The surface this nanobody covers is a patch of helix and loop on its target, a PepSY domain-containing protein from Ectothiorhodospiraceae. Every structure and outcome here comes from computer prediction, not from an experiment.

The target sequence, possibly a single domain of the protein: MPLMPDAAVPYPADRLAQANAQISLNQAVAQVQRRTGGRVLSAETQHHNGTTVHVIRVLVDNQRVRTIRVDAQTGDWL

The starting nanobody: QVQLVESGGGLVQAEGSLRLSCLVSGDISGGYILGWYRQAPGKQREFVARILSSGATAYADSVRGRFTISKDNSKKTLYLQMGSLQPEDTAVYYCRLIWEGIYWGQGTQVTVSS

The predicted pose of the binder on its target:
Amino acid sequence: MPLMPDAAVPYPADRLAQANAQISLNQAVAQVQRRTGGRVLSAETQHHNGTTVHVIRVLVDNQRVRTIRVDAQTGDWL
Amino acid sequence: QVQLVESGGGLVQAEGSLRLSCLVSGDISGGYILGWYRQAPGKQREFVARILSSGATAYADSVRGRFTISKDNSKKTLYLQMGSLQPEDTAVYYCRLIWEGIYWGQGTQVTVSS
């Protein structure tokens, strides 16, 4: 069985191990519920120029609807 | 009551390594986001890395491949292993938790000399 040493080109697995995982829509909803104490009315994910944002509408204090935008990479509210 | 206390900052030569720690006091359960941010003088605080309660990680492009975020659940400690440090990494590094609210530590200074 021949052995062929190979000059290293980074394998795709190395790049995948370095890839950033996104915060899921469900995770964003849970964070919004925890931080606001409100009831989530709708949730959707939007993609803009390589940026992923979760858009969550929540009823706060049974009176006011807020639209909260969550950066899927960081969890920051935009 | 949740508190975050950073440690491990200091002076290090370029190309050196440093490990930051952040002790999370309080009982944290369910989904959370722990992360590191940094702020150099005169600049906005910027994202460095974060880790979810599940262990999933994300990094800013400027540190990917050089920094590794991790956590030890039994010690309630968040880590940032920083390698191949450059003068541009000089900043105050802050631990952040998103859970029932947003919590920040007081920061630890990292200075990278050339």

Numbering runs sequentially along each chain and follows no antibody scheme. At the start, the binder's CDR2 and nearby framework lie against two target loops, around Asn20 to Ile23 and Gln73 to Asp76. CDR1 and CDR3 reach a target helix bearing Gln31, Arg34 and Arg35. Each trial changes the incumbent, the best binder so far.

In CDR2, Thr57 makes a backbone hydrogen bond with the target's Ala21, as Tyr59 does with its Asn20 and Gln73. In CDR3, Ile98 rests on target Gly75. Is predicted binding lost with T57S/Y59W/I98M? Yes, it declines sharply, and the starting design remains the incumbent. No reliable pose emerges. The new side chains may disturb a close backbone fit, but none can be singled out.

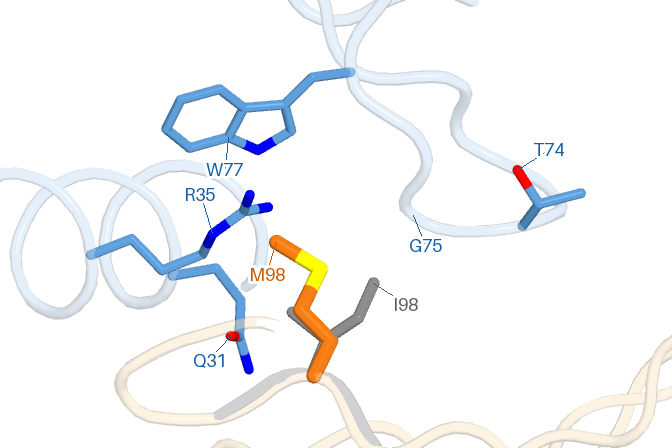
I98M laid onto the earlier pose near target Gln31, Thr74 and Gly75, with the old side chain gray, the new one orange and target residues blue. Dashes in these pictures mark polar contacts in a single prediction; some don't hold up in repeat predictions, and the text doesn't count them.

The backbone of Gly31 in CDR1 hydrogen-bonds to the target's Gln31. In CDR3, Trp99 lies against target Arg34 and Gly101 grazes Arg35. Is the G31D/W99L/G101D variant predicted to bind more weakly than the incumbent, or more strongly? More strongly, the prediction says, and it becomes the incumbent. Leu99 still packs on Arg34, while Asp31 gives up the hydrogen bond and, like Asp101, only brushes an arginine. The binder's Ser29 gains a backbone bond to Arg34 and its Arg50 settles against target Thr74, although Glu100 stops packing on Arg34. Added negative charge plausibly suits this positive helix, even without a salt bridge.

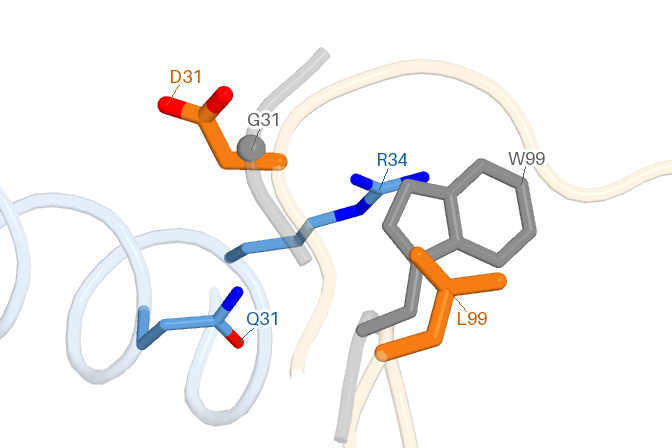
W99L and G31D beside the target's Gln31 and Arg34.

Ala56 in CDR2 has only slight contact with the target's Ala21, as does Asp101 with its Arg35. Does A56S/D101R help or harm predicted binding? It does great harm, so the incumbent stays. The variant cannot be placed with confidence. Repulsion between the new arginine and the target's arginines is a reasonable guess, though the serine may contribute.

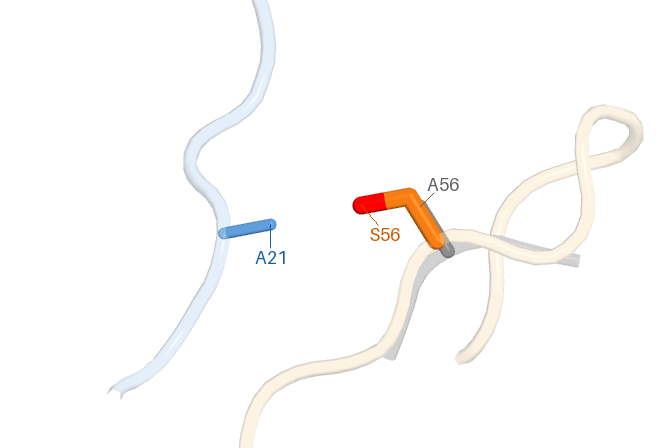
A56S beside the target's Ala21.

In CDR3, Glu100 skims the target's Arg34 and Arg35, and Ile102 packs against Arg35. How would you characterise the impact of E100D/I102V on the bound state? The modelled bound state is greatly stabilised, and this variant takes over as incumbent. Each side chain is one carbon smaller and keeps its chemical character. Both touch the arginines only lightly, so the contacts do not explain the gain.

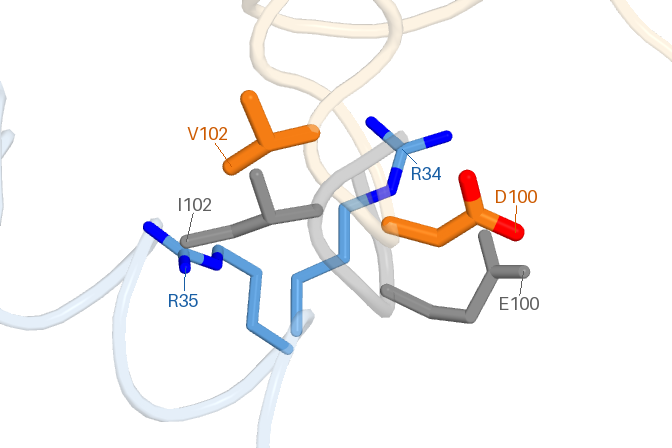
E100D and I102V beside the target's Arg34 and Arg35.

Arg96 in CDR3 forms a salt bridge with the target's Asp76 and a hydrogen bond to the backbone of its Thr74, while Asp100 grazes Arg34 and Arg35. Does R96K/D100E improve computed affinity? No, predicted affinity is about steady, and the incumbent is kept. Lys96 holds the salt bridge but loses the hydrogen bond, and Glu100 remains peripheral. Positive charge seems to matter more at 96 than the extra bond, and either acid may serve at 100, unless the two changes offset each other.

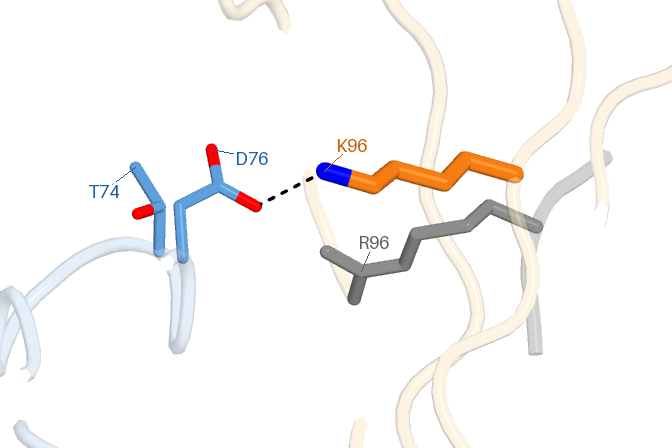
R96K beside the target's Thr74 and Asp76.

Ser29 in CDR1 bonds through its backbone to target Arg34, as Tyr59 does to Asn20 and Gln73. In the incumbent, Ile98 packs on the target's Gln31 as well as Gly75. Is predicted binding lost with S29P/Y59F/I98L? Yes, it falls steeply, and the variant is dropped. Phe59 preserves both backbone bonds, but Pro29 has no lasting contact and Leu98 keeps only Gly75. The binder's Arg50 also stops packing on Thr74, and its Leu99 on Arg34. Proline's constrained backbone and leucine's different branching may together loosen the hold on the helix.

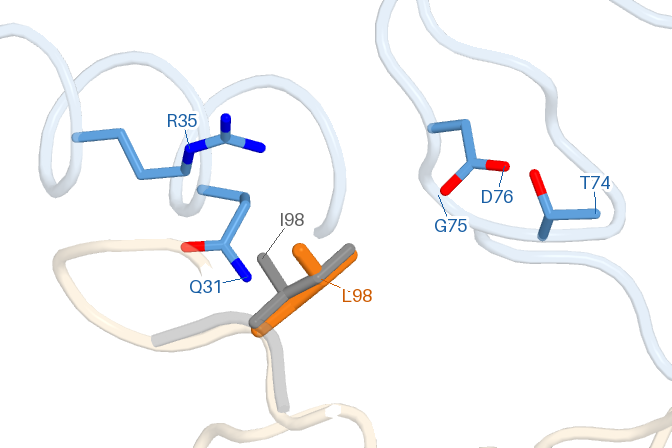
I98L among the target's Gln31, Arg35, Thr74 and Gly75.

Ala56 brushes the target's Ala21, Ile98 spans its Gln31 and Gly75, and Asp101 brushes its Arg35. Is A56S/I98L/D101R expected to bind more weakly than the incumbent, or more strongly? Much more weakly, as modelled, so the incumbent stands. Ser56 and Arg101 make the same faint contacts as their predecessors. Leu98 again misses Gln31, and the binder's Arg50 again loses its packing on Thr74. That repetition suggests leucine fits this spot poorly, though charge repulsion at 101 could also contribute.

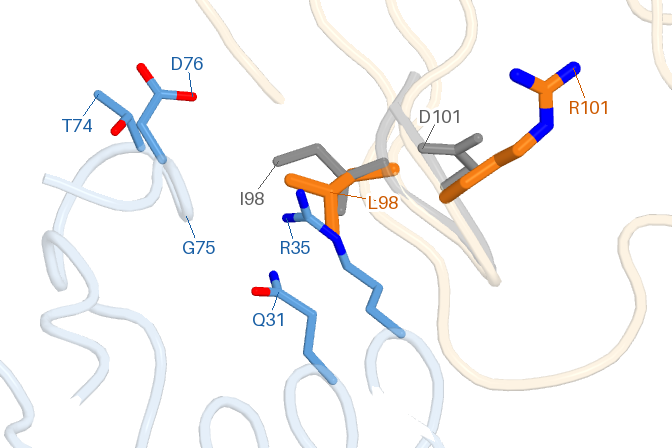
I98L and D101R near the target's Gln31, Arg35 and Gly75.

Gly30 in CDR1 lies at the fringe of target Arg34, Val102 at the fringe of Arg35, and Ile98 against Gln31 and Gly75. Does G30K/I98V/V102L help or harm modelled binding? It harms predicted binding severely and is discarded. With no dependable pose, the reasons are guesses: lysine brings positive charge toward Arg34, valine may underfill the space at 98, and leucine restores bulk at 102.

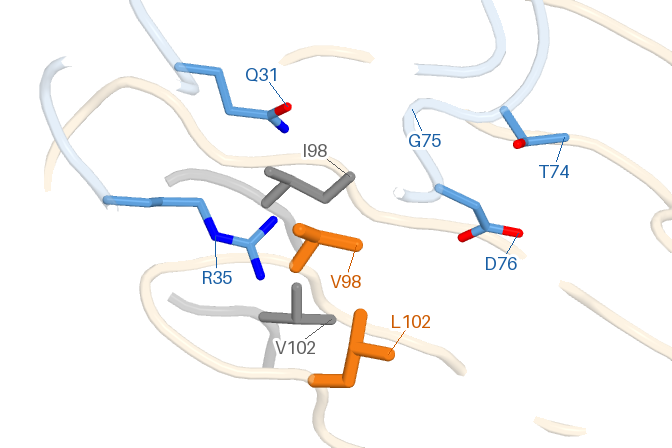
I98V and V102L near the target's Gln31, Arg35 and Gly75.

Gly30 grazes the target's Arg34 and Leu99 packs on it, while the backbone of Tyr59 holds target Asn20 and Gln73. What does G30V/Y59G/L99V do to the bound state? The computed bound state is strongly destabilised, and the incumbent remains. Val30 now packs on Arg34, and the backbone bond to that arginine passes from the binder's Ser29 to its Asp31. Val99 only skims Arg34 and Arg35, and Gly59 loses the bond to Asn20. Glycine's flexibility may unsettle that stretch of backbone, and the new packing does not appear to cover the losses.

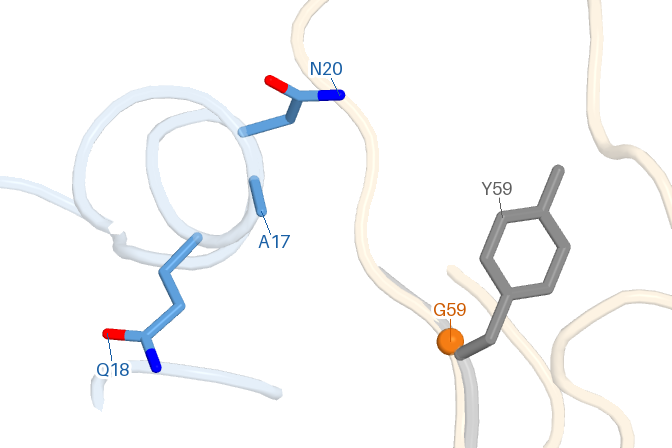
Y59G near the target's Ala17, Gln18 and Asn20.

Ala58 in CDR2 sits against the target's Asn20, next to the backbone bonds from Tyr59 to Asn20 and Gln73. Is A58L/Y59W expected to improve affinity? No, predicted affinity drops a long way, and neither change is kept. No trustworthy pose is found. Two larger side chains may crowd a region where the chains must approach closely to hydrogen-bond.

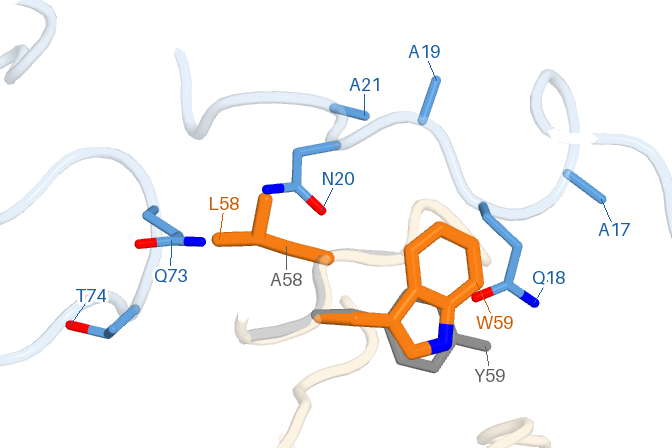
Y59W and A58L laid onto the earlier pose near the target's Asn20, Ala21 and Gln73.

Leu52 in CDR2 makes a hydrophobic contact with the target's Ile23, and Ala58 rests on its Asn20. Is predicted binding lost with L52F/A58N? Yes, it declines heavily, leaving the incumbent in place. The pose is uncertain. A rigid aromatic ring may fit Ile23 less well than leucine, and asparagine may be too large for alanine's place.

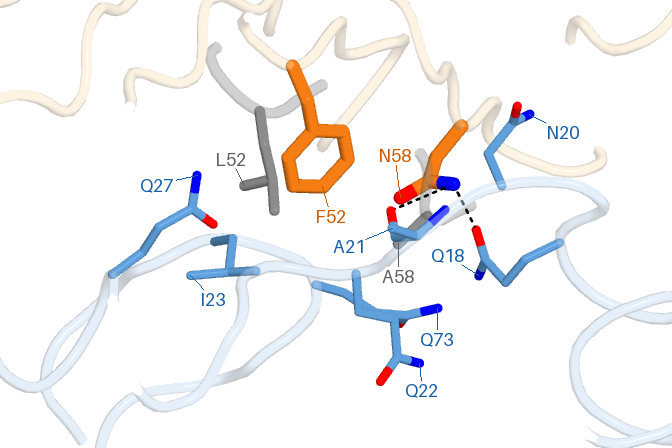
L52F and A58N near the target's Asn20, Ala21 and Ile23.

Ser29 supplies a backbone bond to target Arg34, and Ile98 lies on target Gln31 and Gly75. Is the predicted binding of S29D/I98V weaker than the incumbent's, or stronger? Far weaker, by prediction, and the variant is set aside. There is no convincing pose to inspect. Valine may again be too short at 98, but aspartate could equally upset CDR1. Adding an acid near the arginines is evidently no guarantee of a better prediction.

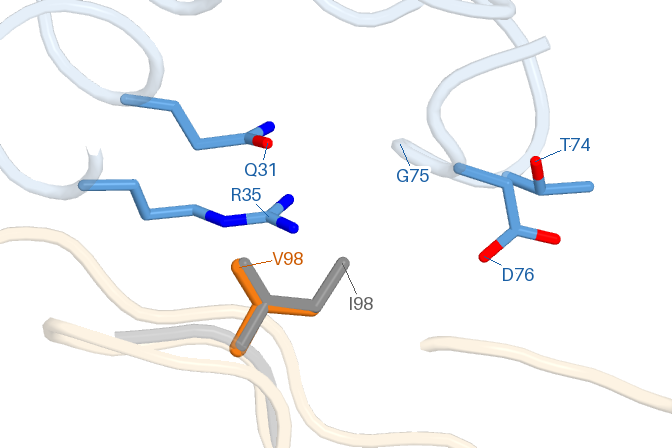
I98V laid onto the earlier pose near the target's Gln31, Thr74 and Gly75.

Ile33 in CDR1 lightly touches the target's Ile23, Gln31, Thr74 and Gly75. Leu52 packs on Ile23, and Thr57 pairs backbones with target Ala21. Does I33N/L52Y/T57L help or harm computed binding? The predicted harm is large, and the incumbent carries on. The binder adopts a different pose: Asn33 hydrogen-bonds to target Arg35 and Asp76, Tyr52 packs on Ala13 and bonds to the backbone of Thr74, and Leu57 grazes Asp14. These new contacts apparently cannot replace the original CDR2 fit.

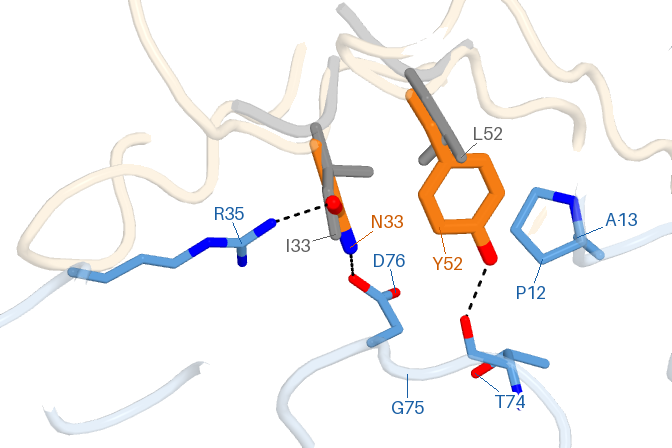
I33N and L52Y, with the old binder laid onto the new pose, near the target's Ala13, Arg35, Thr74 and Asp76.

Leu52 rests on the target's Ile23, Tyr59 bonds to its Asn20 and Gln73, and Arg96 engages its Thr74 and Asp76. How does L52V/Y59R/R96L affect the bound state? The modelled bound state is badly destabilised, so nothing carries forward. No pose can be trusted. Leucine cannot form the salt bridge that arginine and lysine both make with Asp76, a plausible cost, although the two CDR2 changes may matter as much.

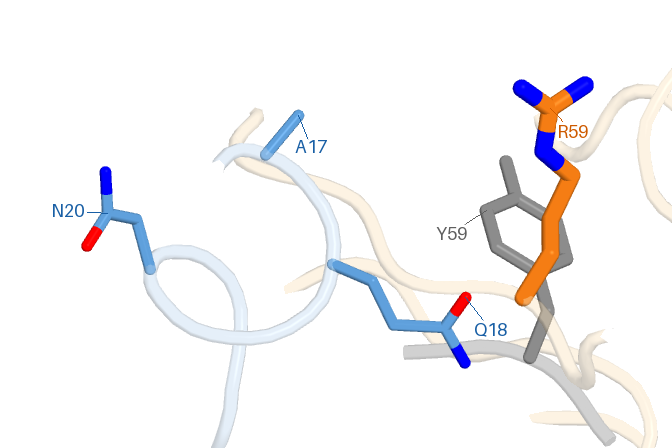
Y59R near the target's Ala17, Gln18 and Asn20.

Asp31 brushes the target's Arg34. Arg50 in CDR2 hydrogen-bonds to the backbone of target Ala21 and Gln73 while packing on Ile23 and Thr74. Does D31S/R50M improve predicted affinity? No, computed affinity drops markedly, and the incumbent is retained. The variant has no reliable placement. Methionine's side chain cannot donate the hydrogen bonds with which arginine links the two target loops, and serine removes a negative charge near Arg34. Either could contribute.

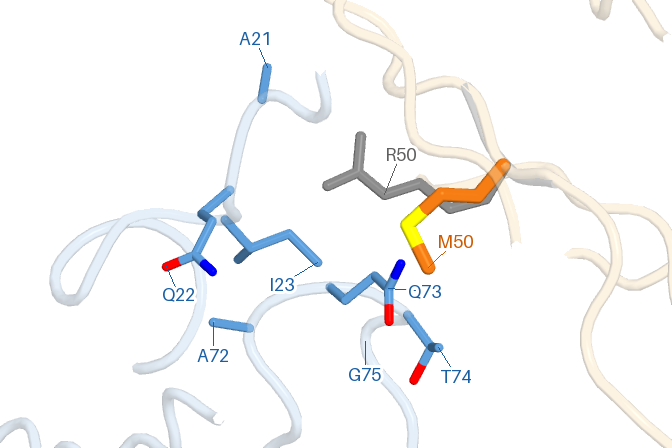
R50M laid onto the earlier pose among the target's Ala21, Ile23, Gln73 and Thr74.

Gly30 and Asp31 both skirt the target's Arg34, and Leu52 packs against its Ile23. Is predicted binding lost with G30V/D31I/L52R? Yes, the decline is large, and the incumbent is unchanged. The pose is unresolved. Two branched hydrophobic residues may stiffen CDR1 while removing its acid, and a charged arginine seems a poor partner for Ile23.

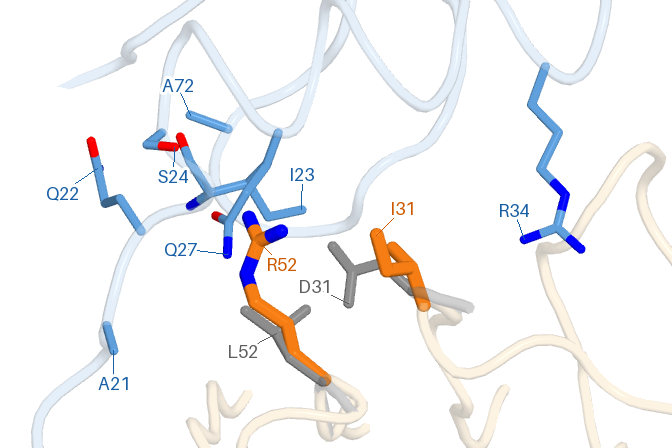
L52R and D31I laid onto the earlier pose near the target's Ile23, Gln27 and Arg34.

Arg50 links the target's Ala21 and Gln73, Leu52 covers its Ile23, and Leu99 lies along its Arg34. Is R50Q/L52A/L99Y predicted to bind more weakly than the incumbent, or more strongly? Much more weakly, the prediction says, and the incumbent holds. No credible pose results. Glutamine may be too short to span the loops and alanine too small to cover Ile23, while tyrosine's part cannot be separated from theirs.

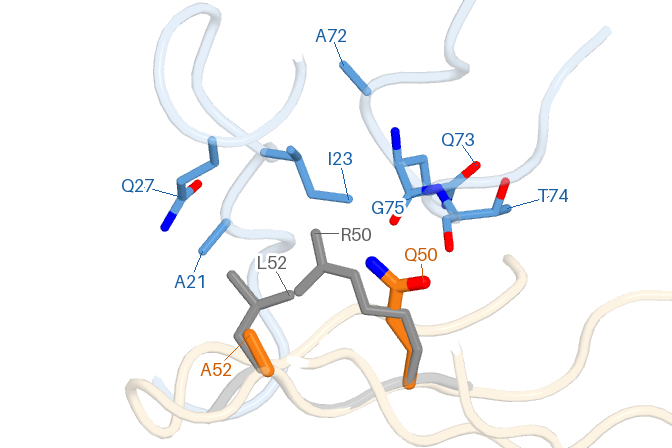
R50Q and L52A laid onto the earlier pose near the target's Ala21, Ile23 and Gln73.

The best design overall carries G31D/W99L/G101D from the second trial and E100D/I102V from the fourth. Its interface is modelled with confidence, and it is predicted to bind far better than the start.

Its sequence: QVQLVESGGGLVQAEGSLRLSCLVSGDISGDYILGWYRQAPGKQREFVARILSSGATAYADSVRGRFTISKDNSKKTLYLQMGSLQPEDTAVYYCRLILDDVYWGQGTQVTVSS

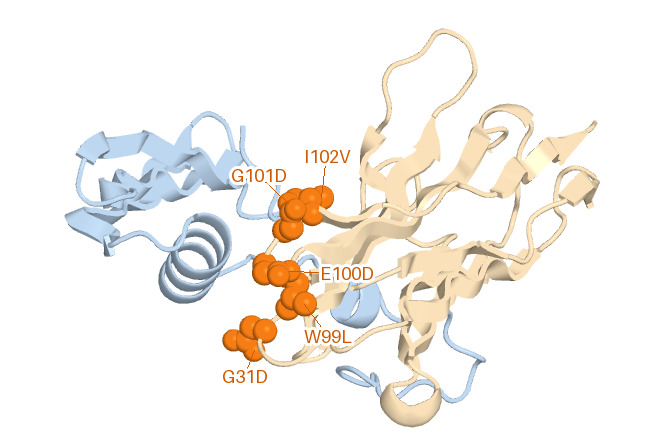
The whole final complex, with the target pale blue, the binder pale orange and the side chains that differ from the start as orange spheres.

What does this target want from a binder? Since every trial combines changes, advice on single positions is inference. Against the target's loops, the predictions favor keeping the original fit: Arg50 bridging the backbones of Ala21 and Gln73, leucine at 52 on Ile23, small Ala58 on Asn20, and Thr57 and Tyr59 making backbone hydrogen bonds. The framework supports this, with Phe47 on target Gln73 and Thr74, Tyr37 bonding to Asp76, and Arg64 meeting Arg15 and Asn20. Binder position 96 appears to need a positive side chain, arginine or lysine, opposite Asp76.

Toward the target's helix, the predictions favor isoleucine at 98 between Gln31 and Gly75, leucine at 99 on Arg34, and Ser29 with its backbone bond to that arginine. Around these, they favor acids at 31, 100 and 101 and a compact valine at 102. They disfavor variants that add positive charge near Arg34 and Arg35, enlarge 58, replace Leu52 or Ile98 even with similar residues, or give up Arg50's hydrogen bonds or the charge at 96.